# Designing a nanobody against the REDY-like protein HapK

Target, HapK from Actinomycetes: MQKVYCLYKLKPGVTAEQYIEWSKGVDQAITRQQPCVHQFRVYRFEGRRGGEAPWDVIEDIDVDSWEAWEKCLTTPEMADVVKGFREMADRESAVTVFGSEIV

Starting nanobody, numbered sequentially along the chain: QVQLQESGGGLVQAGGSLRLSCTTSGFISDTYVISWFRQAPGEEREFVGAIVIANGLTDYADSVEGRFTISRDNAKNTFYLQMNSLKTEDTAVYYCARGKYDYRTIVHPEVYDVWGQGTQVTVSS

Backbone model:
């Protein structure tokens, strides 16, 4: 079991309401159905102490493994997620990190 | 290790078309993507588009959407970039690259581990 985090800003001109509608109706709905995904949560950042936040959104994803996640990204069902991400996110800002819990 | 080689660059007038090829020296597994990048003098490499090995889905930069098309010839281990309605701002060195597929980071050159040497495209007015 590993964690994947994806952070990004919204594309200029995309409102929080537009993003939330897509996130709930497309991204979360489809991504949660992928076999490798055990939990998928999306958070909007509401602020940063001492300045402007460097990202608007974090995706918090529980997966079987990083390798399993890589395969899940290529399923046909993900095509609509990929298209919507391109419309909603500033892709230049996007970062993906992954790892394991420290126990 | 896999090697990539671009070909098909040249001089073309604005409004014209050109097809680039990217030939692979070996097998590319389904977890990878083949992407095209371009670099004008004094600028950073810019994402042009990609084709996902596992399912053949394509992705494009906004600046080329509707004008450029990526395809694959499996029999020849060759990937194509068809460029239509070319503009002078399309003038650049074009690279093909291989990296692990992640649609979120697909535009970042640093996630690609194999690069071709590039082919020059010059679009004259």
């Amino acid at each position: 079991m590993q964690k994947v985090y994806c952070l990004y800003k919204l594309k200029p001109g995309v409102t929080a309401e537009q993003y939330i509608e897509w996130s709930k109706g497309v991204d979360q709905a489809i991504t949660r159905q992928q076999p490798c995904v055990h939990q998928f949560r999306v958070y909007r950042f509401e602020g940063r102490r001492g300045g402007e936040a460097p990202w608007d959104v974090i995706e918090d994803i529980d997966v079987d493994s990083w390798e399993a996640w890589e395969k899940c990204l290529t399923t046909p069902e993900m095509a609509d997620v990929v298209k919507g991400f391109r419309e909603m996110a500033d892709r230049e800002s996007a970062v993906t990190v992954f790892g394991s819990e420290i126990v | 290790q896999v090697q990539l080689q671009e070909s098909g660059g040249g001089l073309v007038q604005a409004g014209g078309s050109l097809r680039l090829s990217c030939t692979t020296s070996g097998f590319i597994s389904d977890t990878y993507v083949i992407s095209w990048f371009r670099q004008a003098p004094g600028e950073e490499r810019e994402f042009v588009g990609a084709i996902v090995i596992a399912n053949g889905l394509t992705d494009y930069a906004d600046s080329v959407e509707g004008r450029f098309t990526i395809s694959r010839d499996n029999a020849k281990n060759t990937f194509y970039l068809q460029m239509n309605s070319l503009k002078t701002e399309d003038t650049a060195v074009y690279y093909c690259a291989r990296g692990k597929y992640d649609y979120r980071t697909i535009v970042h050159p640093e996630v690609y581990d194999v690069w071709g040497q590039g082919t020059q495209v010059t679009v004259s007015s």

Nothing here is measured in an assay: all structures and effects on binding are a model's predictions.

## The CDR loops

Trial 1. The binder's Tyr103, in CDR3, nestles among the target's Leu73, Met78, Val81, Val82 and Phe85. What happens with valine in place of Tyr103?

Result: The variant underperforms the starting design in silico by a wide margin. The model cannot place it reliably on the target, so there are no new contacts to read. Valine is probably too short to fill this hydrophobic pocket.

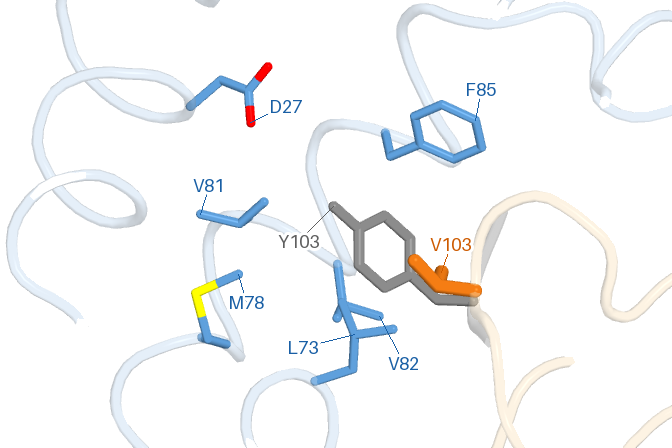
Valine (orange) in place of the binder's Tyr103 (gray), with target residues in blue, including Leu73, Met78, Val81, Val82 and Phe85. In every panel, a dashed line is a polar contact in that particular model; the text goes by what most predictions agree on, which may be fewer bonds.

Trial 2. The binder's Thr31, in CDR1, grazes target Lys71, while its Asp102, in CDR3, rests against target Leu73 and hydrogen-bonds to Thr96. What follows from isoleucine in place of Thr31 and asparagine in place of Asp102?

Result: The pair underperforms in silico. Ile31 finds no lasting partner, and Asn102 keeps Leu73 but loses the hydrogen bond. Binder Thr105 leaves target Val95, while binder Arg104 gains a salt bridge to target Asp27. Neither replacement can be blamed alone.

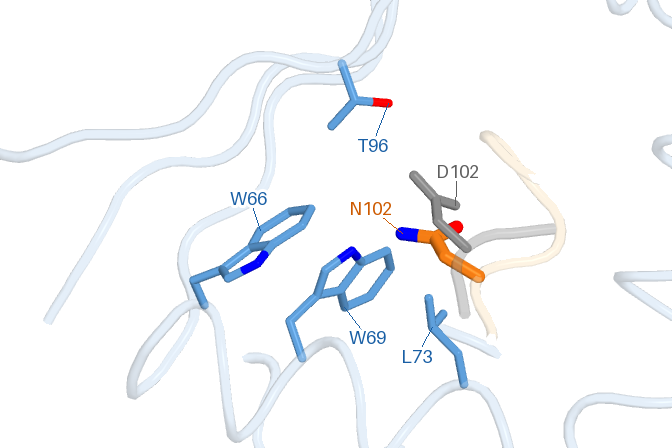
Asparagine in place of Asp102, near target Trp66, Trp69, Leu73 and Thr96.

Trial 3. In CDR2, the binder's Asp59 forms a salt bridge with target Arg91. How does glutamate in place of Asp59 fare?

Result: It underperforms in silico. The bridge survives, but binder Arg104 loses touch with target Trp69. Since the charge is unchanged, the longer side chain may fit the spacing less well.

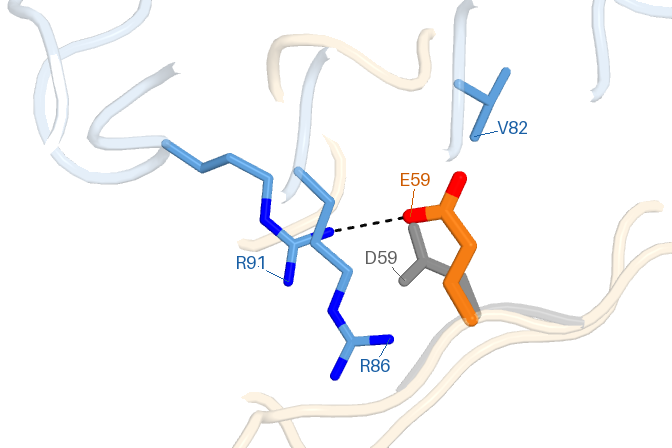
Glutamate in place of Asp59, near target Val82, Arg86 and Arg91.

Trial 4. The binder's Leu57, also in CDR2, leans on target Ala79. What does tyrosine in place of Leu57 do?

Result: The two designs are about level in silico, and leucine stays. Tyrosine meets the same alanine, suggesting that its ring finds little extra to grip.

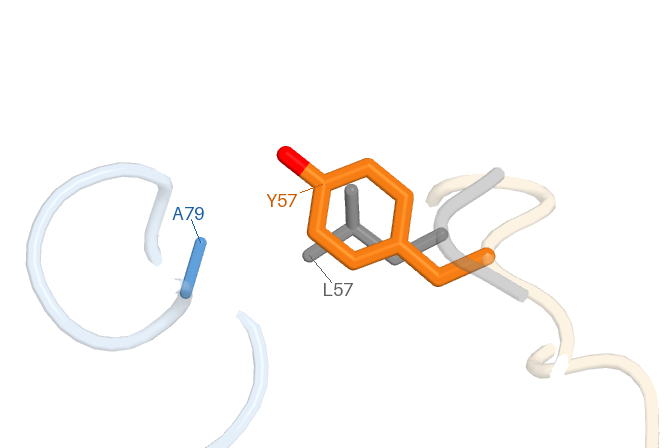
Tyrosine in place of Leu57, beside target Ala79.

## Around the target's Arg91 and Glu92

Trial 5. The binder's His108, in CDR3, hydrogen-bonds to the target backbone at Arg91 and Ala94 and lies against Glu92. How does lysine in place of His108 compare?

Result: It performs much the same in silico, so histidine is kept. Lysine bonds to the backbone at Glu92 and Ala94, so one hydrogen-bond donor can apparently stand in for the other.

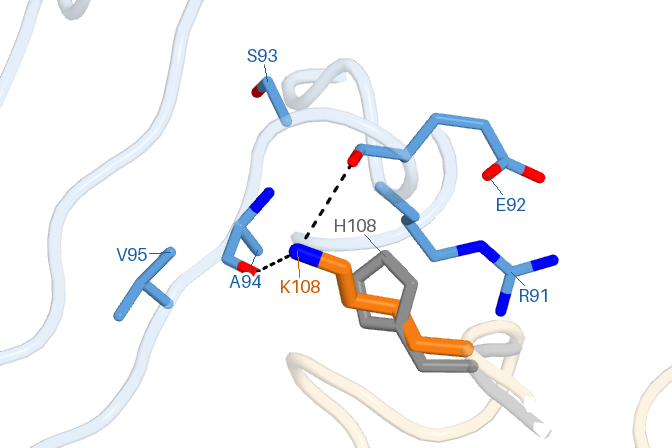
Lysine in place of His108, along target Arg91 to Val95.

Trial 6. Next door, the binder's Val107 sits against target Arg91 and Glu92. What is the effect of proline in place of Val107?

Result: This design underperforms heavily in silico. Proline holds no stable contact, binder His108 loses its bond to Arg91, and binder Tyr101 leaves target Leu73 and Thr74. New contacts from binder Val52, Leu57 and Arg104 do not compensate. Proline's constrained backbone may distort the loop.

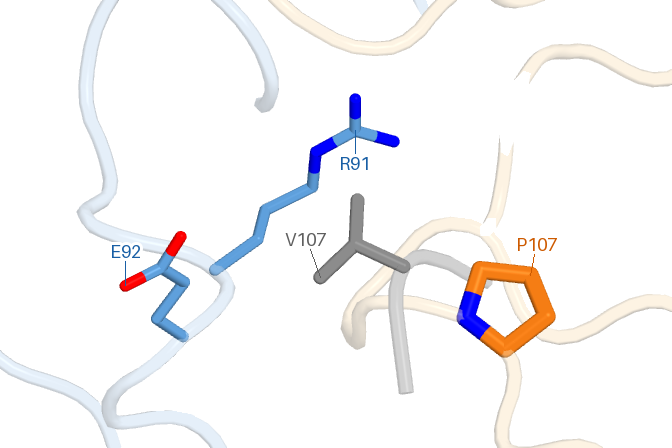
Proline in place of Val107, near target Arg91 and Glu92.

Trial 7. The binder's Asp59 still pairs with target Arg91. What happens with tryptophan in place of Asp59?

Result: In silico it greatly underperforms, and no dependable binding arrangement emerges. A bulky, neutral ring cannot form the salt bridge and may crowd the site. Together with the glutamate trial, this points to a preference for a short acid.

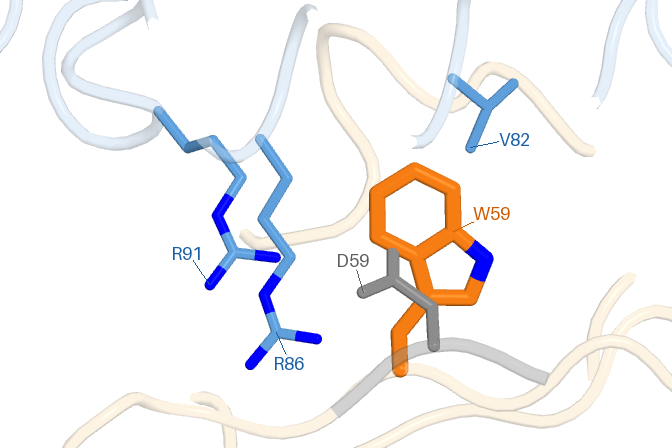
Tryptophan in place of Asp59, with target Val82, Arg86 and Arg91.

Trial 8. In CDR3, the binder's Tyr101 covers target Leu73 and Thr74, and its Val107 touches target Arg91 and Glu92. What comes of tryptophan in place of Tyr101 and tyrosine in place of Val107?

Result: The combination underperforms by a large margin in silico. Both positions keep their partners. Trp101 adds target Val82 and a hydrogen bond to the Leu73 backbone, while Tyr107 hydrogen-bonds to Arg91. Binder His108 loses its bond to Arg91, but the contacts hardly explain so large a drop, and the two replacements cannot be separated.

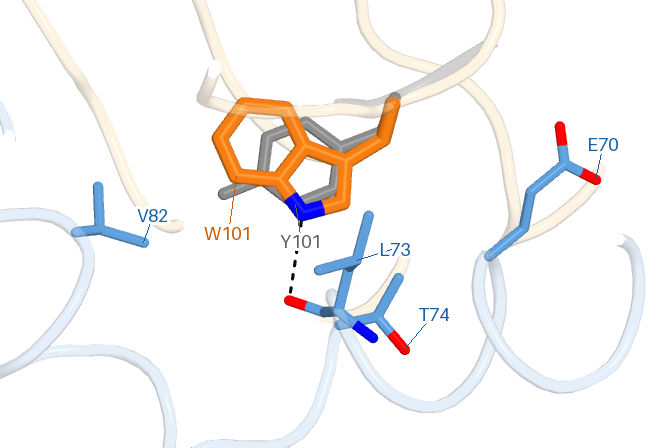
Tryptophan in place of Tyr101, near target Glu70, Leu73, Thr74 and Val82.

## CDR3 along the target's helices

Trial 9. The binder's Lys100 forms a salt bridge with target Glu70, and its Tyr103 occupies the hydrophobic pocket around target Val81 and Val82. How do arginine in place of Lys100 and methionine in place of Tyr103 fare?

Result: Together they outperform the starting design in silico, and both are carried forward. Arg100 keeps the bridge, while Met103 reaches only Val81 and Val82. Binder Leu57 gains target Val82, binder Asp102 trades contact with target Leu73 for a closer fit against Thr96, and binder Arg104 exchanges target Trp69 for a salt bridge to Asp27. The benefit could come from either replacement, perhaps through these shifts.

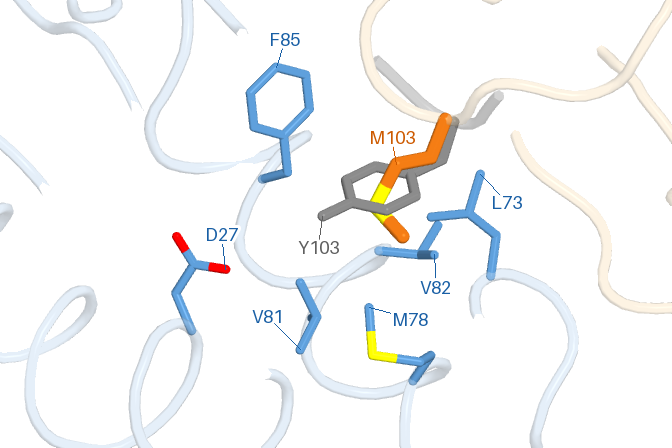
Methionine in place of Tyr103, with target Leu73, Met78, Val81, Val82 and Phe85.

Trial 10. The binder's Met103 now touches target Val81 and Val82. What does phenylalanine in place of Met103 do?

Result: It outperforms the best design so far in silico and is kept. The ring retains both valines and recovers target Leu73, Met78 and Phe85, although binder Leu57 leaves target Ala79 and binder Asp102 sits less snugly against target Thr96. A broad, nonpolar ring probably fills the pocket better than a slender chain.

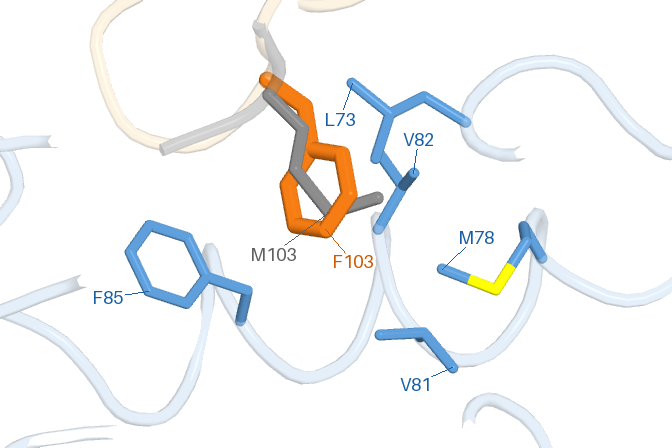
Phenylalanine in place of Met103, among target Leu73, Met78, Val81, Val82 and Phe85.

Trial 11. The binder's Tyr101 lies across target Leu73 and Thr74. How does glutamine in place of Tyr101 compare?

Result: The variant underperforms sharply in silico. Glutamine touches the same residues, and binder Leu57 shifts from target Val82 to Ala79. These contacts explain little, though tyrosine's flat ring may cover the helix or brace the loop better.

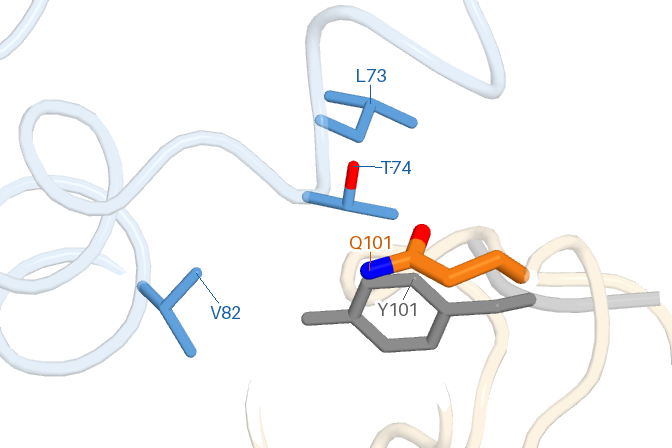
Glutamine in place of Tyr101, near target Leu73, Thr74 and Val82.

## CDR3 at the target's strands

Trial 12. The binder's Asp102 hydrogen-bonds to target Thr96. What follows from proline in place of Asp102?

Result: It roughly matches the best design so far in silico, and aspartate stays. Proline has no consistent partner. Binder Arg100 loses its salt bridge, and Tyr101 and Phe103 shed some contact, while binder Thr31, Leu57 and Asp59 gain some. These changes may cancel, and the bond to Thr96 appears dispensable.

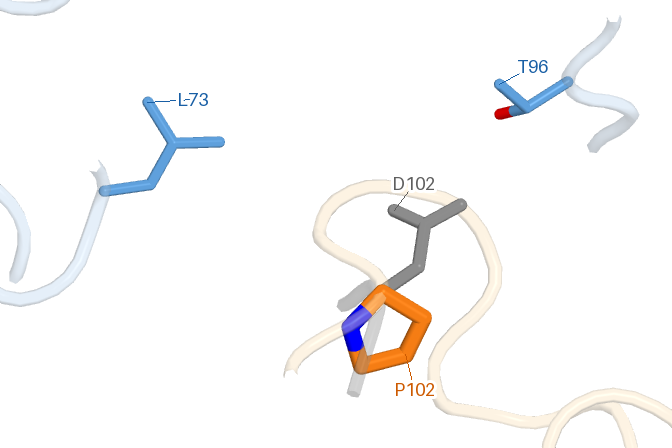
Proline in place of Asp102, near target Leu73 and Thr96.

Trial 13. The binder's Thr105 rests on target Val95. What happens with glycine in place of Thr105?

Result: In silico the design underperforms severely. Glycine makes no lasting contact, and binder Leu57 loses target Val82. Removing the side chain probably leaves Val95 uncovered and loosens the loop.

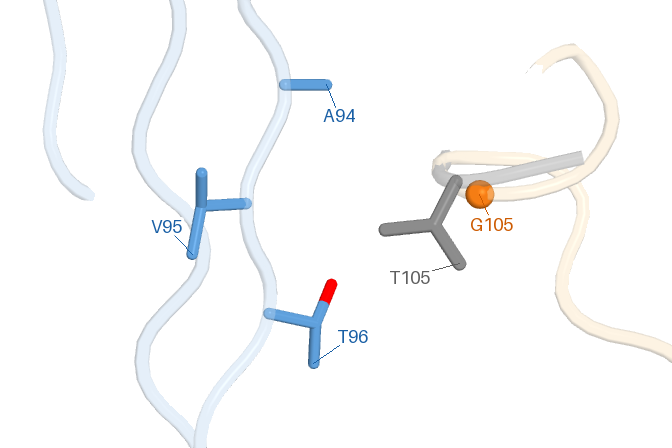
Glycine in place of Thr105, beside target Ala94, Val95 and Thr96.

Trial 14. The binder's Tyr101 contacts target Leu73 and Thr74. Its Arg104 touches target Cys6 and Phe85 and forms salt bridges with Asp27 and Glu59. What comes of threonine in place of Tyr101 and phenylalanine in place of Arg104?

Result: The pair greatly underperforms in silico, with no trustworthy placement on the target. Losing Tyr101 is a plausible cause, given the glutamine trial, but phenylalanine also offers the target's acids no polar partner. Either or both could matter.

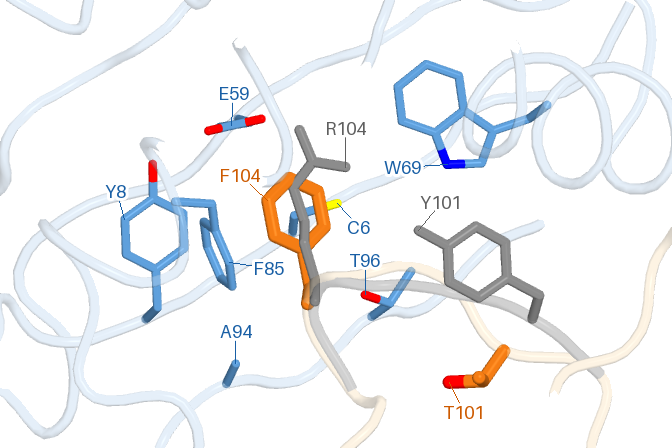
Phenylalanine in place of Arg104 and threonine in place of Tyr101, with target residues including Cys6, Tyr8, Glu59 and Phe85.

Trial 15. The binder's Thr105 still meets target Val95. How does aspartate in place of Thr105 fare?

Result: It underperforms in silico. Aspartate merely brushes target Thr96. Binder Asp102 swaps its bond to Thr96 for contact with target Leu73, and binder Leu57 loses target Val82. A charged group likely suits the nonpolar Val95 poorly.

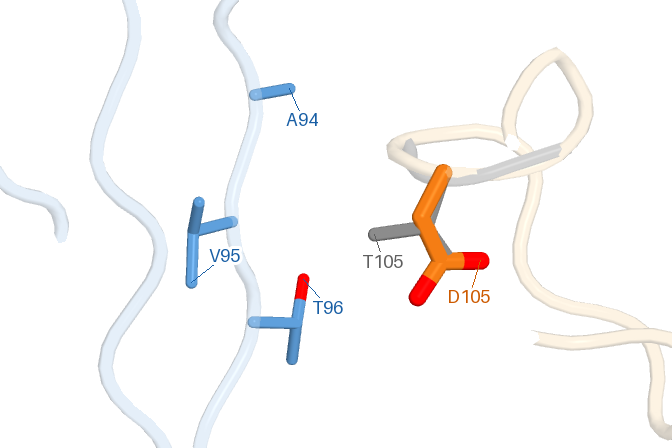
Aspartate in place of Thr105, beside target Ala94, Val95 and Thr96.

Trial 16. The binder's Arg104 pairs with target Asp27 and Glu59 and touches Cys6 and Phe85, while its Thr105 meets target Val95. What comes of tyrosine in place of Arg104 and valine in place of Thr105?

Result: This design outperforms the best design so far in silico, and both replacements are kept. Tyr104 fits against target Cys6, Tyr8, Glu59 and Phe85, trading the salt bridges for a hydrogen bond to Glu59. Val105 retains Val95. Binder Asp102 settles against target Thr96, and binder Asp59 loses a salt bridge to target Arg86. Tyrosine plausibly suits a site that is both nonpolar and acidic, and valine offers threonine's shape without its hydroxyl, but neither is tested alone.

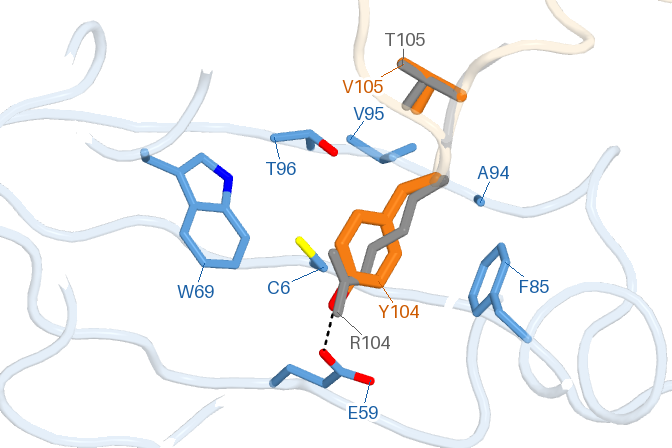
Tyrosine in place of Arg104 and valine in place of Thr105, with target residues including Cys6, Glu59, Phe85 and Val95.

## The whole interface

The best design overall carries Arg100, Phe103, Tyr104 and Val105, and it far outperforms the starting nanobody in silico.

Final sequence: QVQLQESGGGLVQAGGSLRLSCTTSGFISDTYVISWFRQAPGEEREFVGAIVIANGLTDYADSVEGRFTISRDNAKNTFYLQMNSLKTEDTAVYYCARGRYDFYVIVHPEVYDVWGQGTQVTVSS

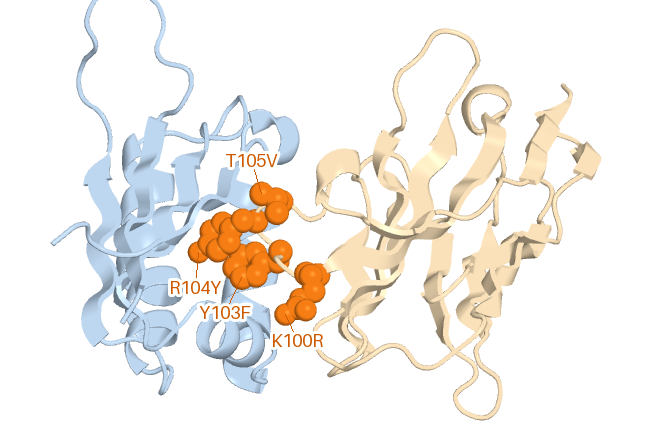
The final complex, with the target pale blue, the binder pale orange and the side chains that differ from the start as orange spheres.

The predictions favor a CDR3 with aromatic side chains at its center: Tyr101 over target Leu73 and Thr74, Phe103 in the hydrophobic pocket, and Tyr104 bonding to target Glu59. Small branched residues suit binder positions 105 and 107, facing target Val95 and the Arg91 and Glu92 patch respectively. Arg100, Tyr104 and Val105 are supported only as parts of pairs.

Around this core, the favored binder keeps a positive charge at 100 for target Glu70, a short acid at 59 for target Arg91, and a hydrogen-bond donor at 108. Its framework acids Asp62 and Glu65, never varied, pair with target Arg86. Binder positions 57, 102 and 108 show some tolerance. The predictions argue against a small residue at 103, giving up tyrosine at 101, glycine or aspartate at 105, proline at 107, and extra length or bulk at 59.